A binder for this site on serine acetyltransferase from Bacillota faces a mixed chemical problem. The target's strands offer backbone groups that need hydrogen-bond partners, alongside nonpolar valine and isoleucine side chains, while the adjoining loops carry histidines and charges of both signs.

The target sequence is: MKKGVTIYHHGSIIINGDARIGQNCTLHGMNCIGNNGKSFAAPIIGDNVDIGVGAKIIGAVRVGNNVKIGANAVVFKDVPSNCTVVGNPMRIIQH

The starting design is a 91-residue minibinder: MYEIIIQMNPRQTLRSAVRILRQLASNQPSPRLSSALRIALRLLRRRARRHRDRRAPGRRRARDRVGGVTFRETADPSGGTVTIEFTINVA

Predicted structure:
């Protein structure tokens, strides 16, 4: 089984080279997965993560499996599996 | 139009960018985007081999366009980061 990431919409995607993205993840466009300025620490993202348009995942954070990240959400803290994240500042909605 | 930008720190080689592009190229439902990403991957792998052969990053200019794929590599003059940019223009 190959690890895969789907891009659904045109637009810009910025990914730090150290970022790790699991299987069956989706980037809807205008996303940033990377550091926050002065550090090269990068996110580690699990499987089945849906990253809404404009969402940003910043810093040395761990995102679990089966997570939905809402449009324009800014993720700067760890996210447990099976959650939805919305907003800036981020809020976690447990399922 | 897609713009895929991979930012690398001074400890990385282009292999990190290859890893990311392989993930993208293997999973697109659009055949045109999938084909464009495979072209991007070939261009990047060719560049990564030259990078390992001690070619200095003194040249920071864009490379050629192949099909709808434009490849550009830019090194920060201060030596901090290298940016790999693909512009993919599919209808």
């Amino acid at each position: 089984m190959k690890k895969g990431v789907t891009i659904y919409h045109h637009g810009s995607i910025i990914i730090n080279g150290d970022a790790r993205i699991g299987q069956n993840c989706t980037l809807h466009g205008m996303n940033c997965i990377g550091n926050n300025g002065k550090s090269f620490a990068a996110p580690i993202i699990g499987d089945n993560v849906d990253i809404g348009v404009g969402a940003k995942i910043i810093g040395a954070v761990r995102v679990g499996n089966n997570v939905k990240i809402g449009a324009n959400a800014v993720v700067f803290k760890d996210v447990p599996s099976n959650c939805t994240v919305v907003g800036n500042p981020m809020r976690i909605i447990q399922h | 139009m897609y713009e895929i930008i991979i930012q690398m720190n001074p400890r990385q080689t282009l292999r990190s960018a290859v890893r990311i592009l392989r993930q993208l190229a293997s999973n697109q439902p659009s055949p045109r985007l999938s084909s464009a990403l495979r072209i991007a991957l070939r261009l990047l792998r060719r560049r990564a081999r030259r990078h390992r052969d001690r070619r200095a990053p003194g040249r920071r200019r864009a490379r050629d366009r192949v099909g709808g794929v434009t490849f550009r590599e830019t090194a920060d003059p201060s030596g901090g980061t290298v940016t790999i940019e693909f512009t993919i223009n599919v209808a």

However plausible they seem, all structures and binding effects here are computed, not measured. Target residues are always labelled as such, and all others belong to the binder.

The binder's first strand pairs with the target backbone from G11 to G17. Its first helix lies against target V5, I7, I15 and G17, and the loops on either side of that helix reach target D18, F40 and T6.

The first variant carries N9D, at a loop asparagine that hydrogen-bonds to target D18 and rests against target F40. The predicted consequence is preserved binding, and the starting sequence remains the working design. D9 loses the hydrogen bond and only grazes target F40, which P10 also leaves, so these contacts seem to contribute little.

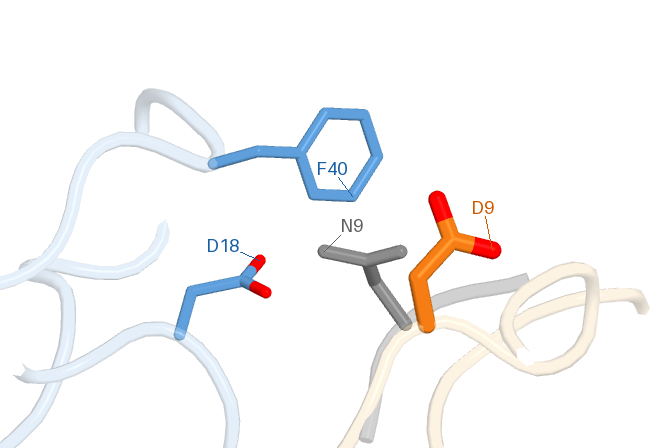
N9D is shown near target D18 and F40, with the old side chain gray, the new one orange and target residues blue. Throughout, dashed lines are the polar contacts of just the one model drawn; only those that persist from model to model count as bonds in the text.

I4K changes a first-strand isoleucine that only brushes target I7 and I13. For this binder, the modelled association is strongly disfavored relative to the working design. No reliable bound arrangement emerges. Lysine may bring an uncompensated charge into nonpolar surroundings or disturb the binder's own fold.

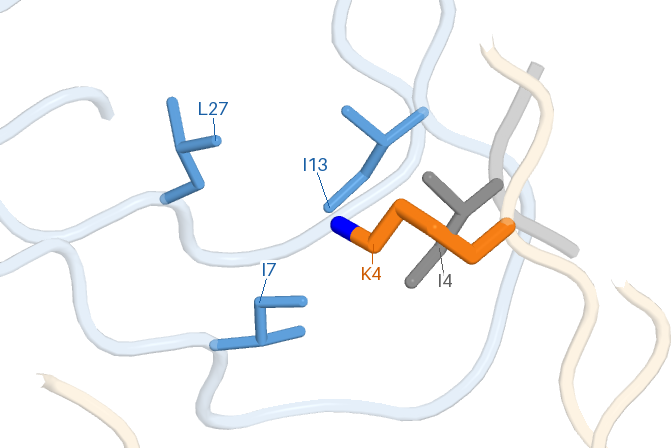
I4K is overlaid on the working design's pose, beside target I7, I13 and L27.

L24F replaces a first-helix leucine that sits against target V5 and I7. It gives a predicted affinity that is essentially conserved, and the edit is not kept. Phenylalanine meets the same residues, suggesting that this patch accepts a larger hydrophobic group without rewarding it.

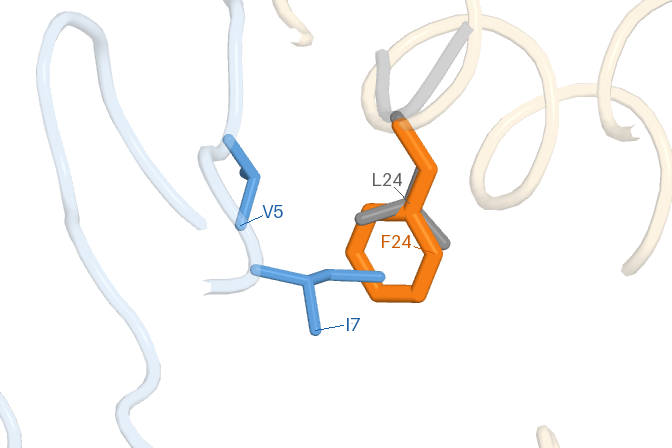
L24F is shown with target V5 and I7.

Y2N/I20N/N27T alters the tyrosine lying against target I7, H9 and H10, the isoleucine covering target I15 and G17, and the asparagine that touches target G4 and hydrogen-bonds to target T6. The computed consequence is greatly weakened binding. The binder cannot be placed with confidence. Losing nonpolar surface at positions 2 and 20 is a plausible cause, though no edit is isolated.

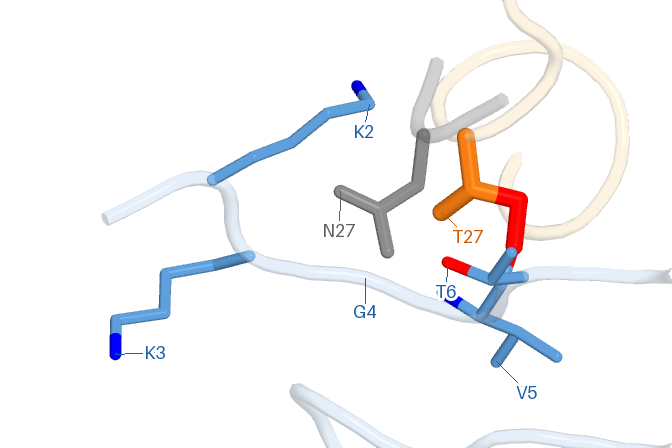
N27T is shown beside target K2 through T6.

In M1S/E3H/N27A, the old M1 and E3 pair with the target backbone, E3 also hydrogen-bonds to target S12, and N27 meets target G4 and T6. Association is predicted to be favored, and this variant becomes the working design. The backbone hydrogen bonds persist, the side-chain bonds to target S12 and T6 disappear, and A27 gains contact with target V5. Alanine may suit that nonpolar neighbor, but the credit could belong to any of the edits.

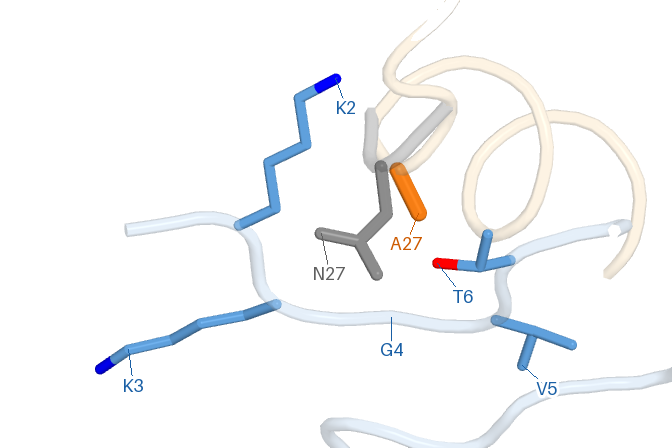
N27A is shown beside target K2 through T6.

I4T/Q7E/L24M/S26G changes I4, now against target I7; Q7, which pairs with the target strand and touches target I14; L24, on target V5 and I7; and S26, which skims target K2 and K3. Together the edits give a compromised predicted affinity. E7 and M24 keep their contacts, while T4 leaves target I7. That loss, or glycine loosening the helix, may be responsible.

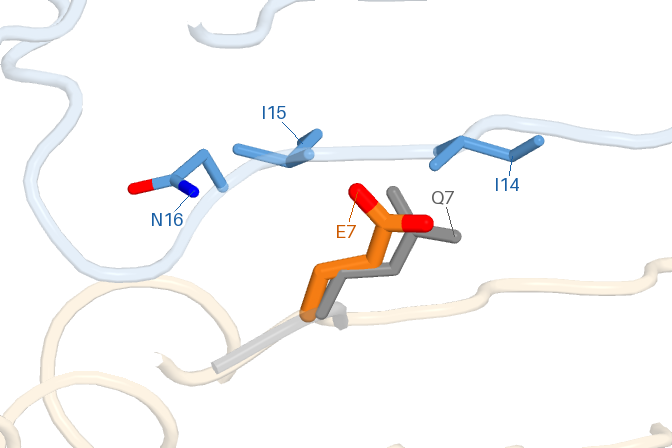
Q7E is shown with target I14, I15 and N16.

L24Q puts an amide in place of the leucine on target V5 and I7. The expected consequence is much weaker binding, with no dependable structure for the complex. Since phenylalanine is tolerated here, polarity is a likelier cause than size: these target side chains offer glutamine no hydrogen bonds to replace those it makes with water.

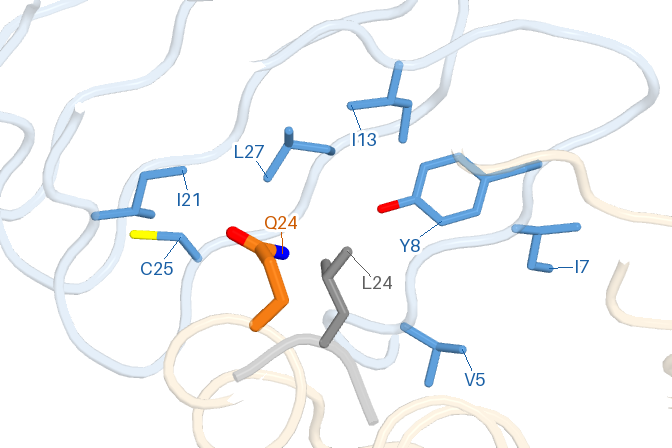
L24Q is shown among target residues including V5, I7, I13 and I21.

Q7L/R11T/R19V edits Q7 beside target I14, R11 on target F40, and R19, which hydrogen-bonds to the backbone of target G17 and A19 while lying against target R20. The computed association is disfavored relative to the working design. L7 preserves the strand contacts, but T11 and V19 make no lasting contact, and Q12 loses its packing against target G17 and D18. The bonds from R19 may be worth more than relief from the neighboring positive charge.

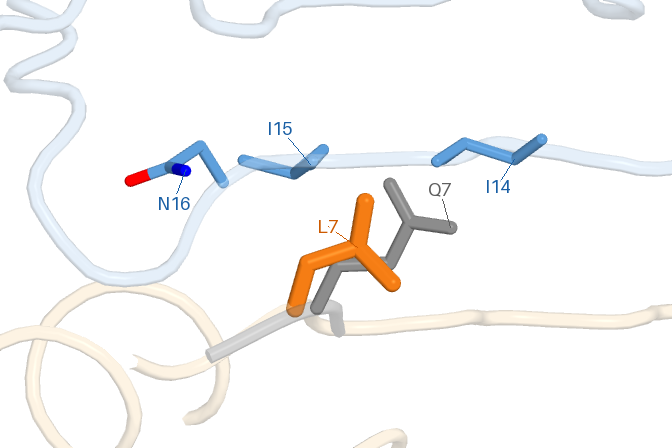
Q7L is shown with target I14, I15 and N16.

H3L/I4F/I5W changes consecutive strand residues that touch target S12, I7 and I14, respectively. The resulting affinity is predicted to be severely compromised. F4 contacts target I7 and I13, and W5 retains the isoleucine's partners, but S1 and L3 both lose their backbone bonds to target G11. The added bulk may peel the end of the strand away.

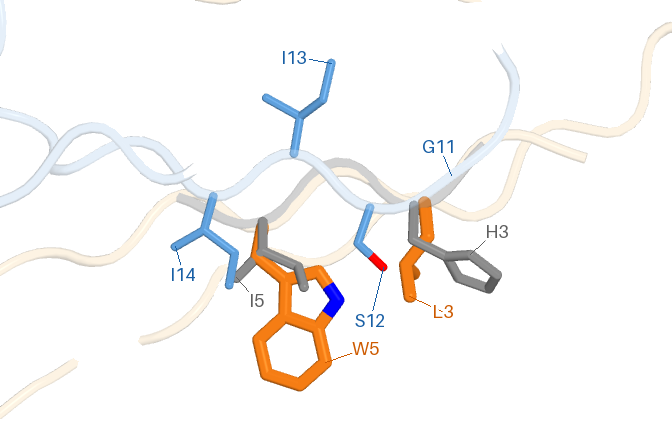
I5W and H3L are shown along target G11 through I14.

In N9D/Q12M/R19M, the old N9 lightly touches target D18 and F40, Q12 hydrogen-bonds to target N16 and D18, and R19 bonds to the same target loop's backbone. The modelled consequence is weakened binding. M12 stays against target G17 and D18 without hydrogen bonds, and D9 and M19 are disengaged. Because N9D alone is about neutral in the starting design, the lost polar contacts at positions 12 and 19 are the likelier cause.

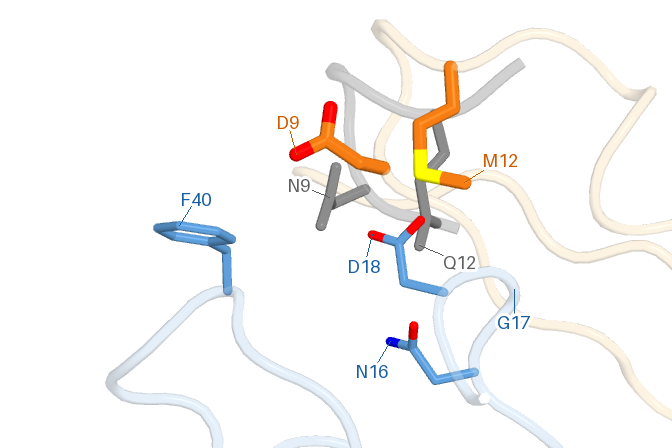
Q12M and N9D are shown with target N16, G17, D18 and F40.

I4L/A27L/Q28M replaces I4 on target I7, A27 against target G4 and V5, and Q28, which hydrogen-bonds to the backbone of target V5 and I7. For this binder, predicted association is heavily disfavored, and its position on the target is uncertain. Leucine may crowd position 27, and methionine cannot reproduce glutamine's hydrogen bonds, though I4L could also contribute.

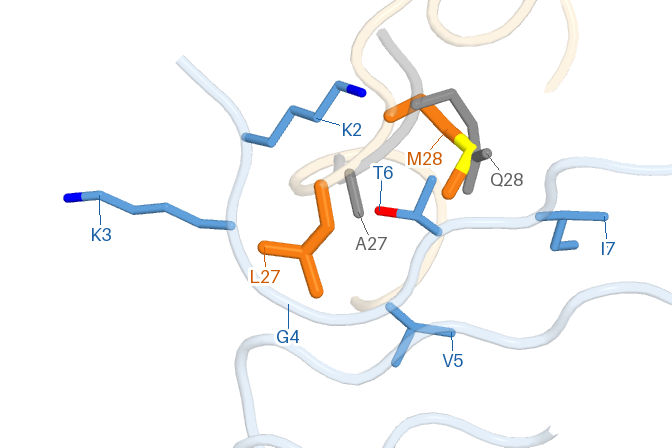
A27L and Q28M are shown beside target K2 through I7.

Y2R/S16A/I20M/L24I changes Y2 on target I7, H9 and H10, plus the helix residues facing target G17, I15, V5 and I7. These edits give a computed affinity that is sharply reduced. The binder shifts: R2 bonds to the backbone of target L27, I24 moves to target I15, A16 disengages, and pairing with target G11 is lost, although M20 keeps its partners. Removing the aromatic ring may release the start of the strand, but the helix edits cannot be excluded.

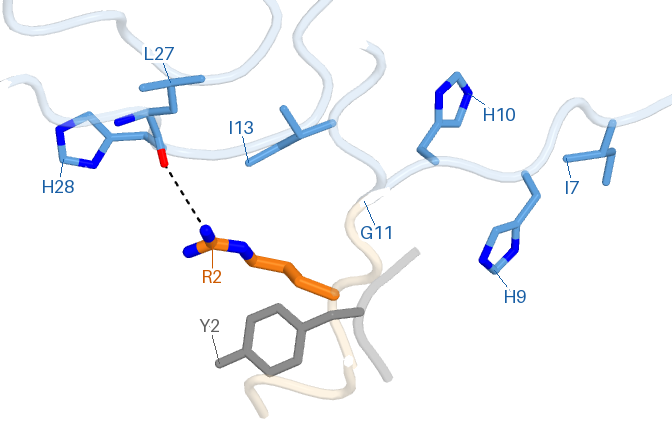
Y2R is shown among target residues including I7, H9, H10 and L27.

S26A removes a hydroxyl from a helix residue in glancing contact with target K2 and K3. The predicted consequence is preserved binding, and the working design stays as it is. A26 has no persistent target contact, S16 gains a bond to the backbone of target G17, and Q12 loses packing on that loop. The hydroxyl appears dispensable.

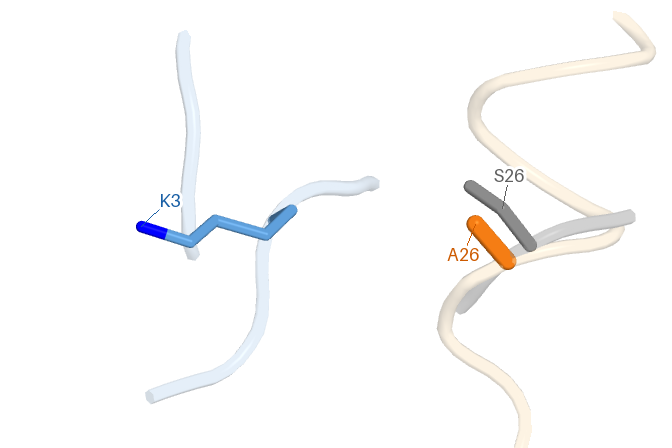
S26A is shown with target K3.

L24I/S35R/G79S/T81I combines an edit at the leucine on target V5 and I7 with edits at positions lacking stable target contact. Modelled association is favored over the working design, and all four edits are carried forward. I24 keeps the leucine's partners, and the other edited residues remain off the interface. L33 now meets target I7, while I4 and Q28 cease to pack against it. Subtle repacking may explain the gain, but no single edit can claim it.

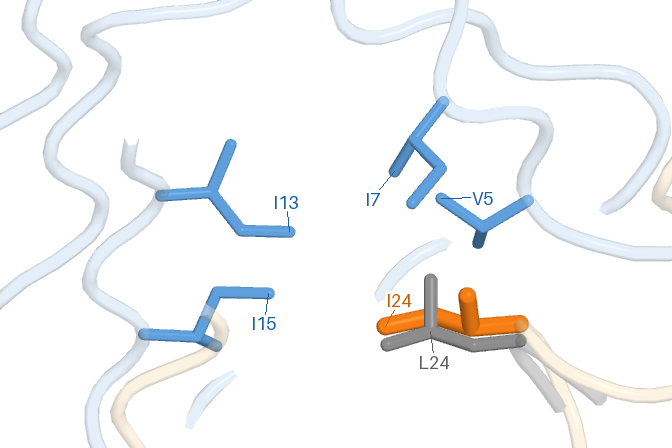
L24I is shown with target V5, I7, I13 and I15.

G68D replaces a loop glycine that has no sustained contact with the target. Introduced into the binder, it gives an improved predicted affinity and joins the working design. D68 also stays off the target, so the contacts do not explain the gain.

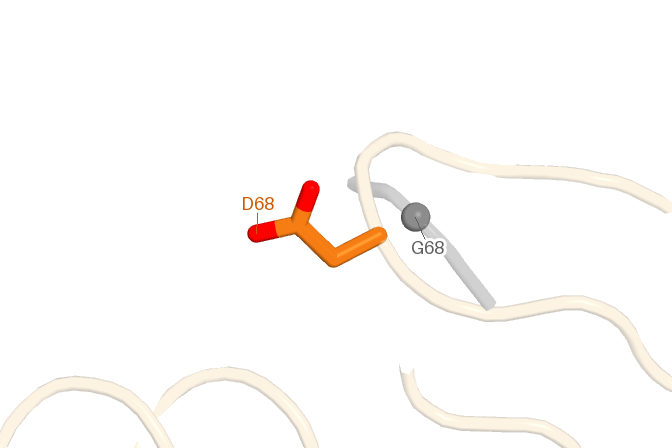
G68D is shown with no target residue close enough to draw.

I20L moves the branch point of the side chain covering target I15 and G17. The computed consequence is weakened binding. L20 retains target I15 but leaves target G17. Hydrogen bonds from N9 and Q12 to target D18 and G17, respectively, are lost, as is I4's contact with target I13, although R11 reaches target F40. Isoleucine's shape probably helps seat the helix against this loop.

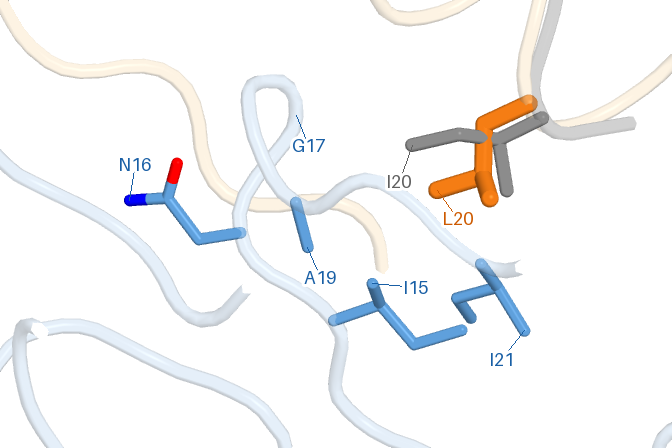
I20L is shown with target I15, N16, G17, A19 and I21.

Y2A/S16N/R19N/I20Q changes Y2 on target I7, H9 and H10, S16 on target G17, R19 at the target loop backbone, and I20 on target I15 and G17. Association is predicted to be strongly disfavored relative to the working design. No trustworthy complex results, plausibly because nonpolar contacts and arginine's reach are removed together.

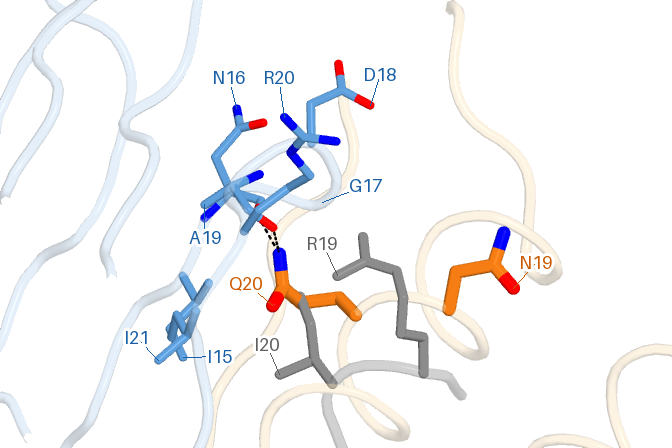
I20Q and R19N are shown along target I15 through I21.

The best design overall carries M1S/E3H/L24I/N27A/S35R/G68D/G79S/T81I. It has a confidently modelled interface and is predicted to bind far better than the starting design.

Its sequence is: SYHIIIQMNPRQTLRSAVRILRQIASAQPSPRLSRALRIALRLLRRRARRHRDRRAPGRRRARDRVGDVTFRETADPSSGIVTIEFTINVA

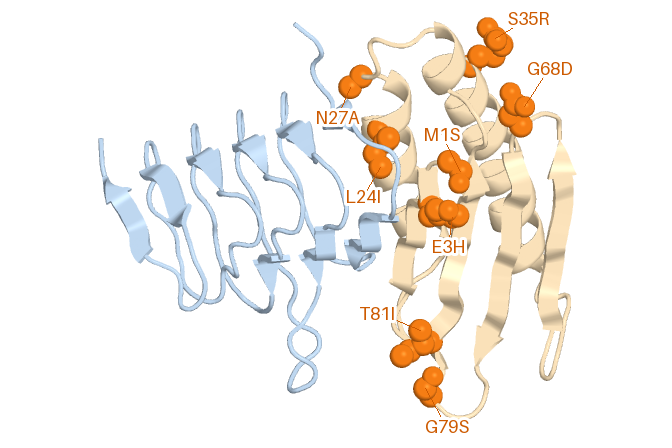
The final complex is shown with the target pale blue, the binder pale orange and side chains that differ from the start as orange spheres.

The predictions favor a binder whose positions 1, 3, 5 and 7 pair with the target backbone from G11 to G17, backed by hydrophobic side chains over target V5, I7, I13 and I15. Isoleucine is the best-supported choice at position 4 and is preferred even to leucine at 20. Position 24 accommodates leucine, phenylalanine or isoleucine. On the weaker evidence of combined edits, the predictions also favor tyrosine at 2, a small residue at 27, and the hydrogen-bonding side chains of Q12, R19 and Q28. D68 is worth keeping although it lies off the interface, while positions 9 and 26 show some freedom. The changes to avoid are lysine at 4, polar replacements at 24 and probably 20, added bulk across positions 3 to 5, and nonpolar substitutes for the side chains that hydrogen-bond to the target's backbone and loops.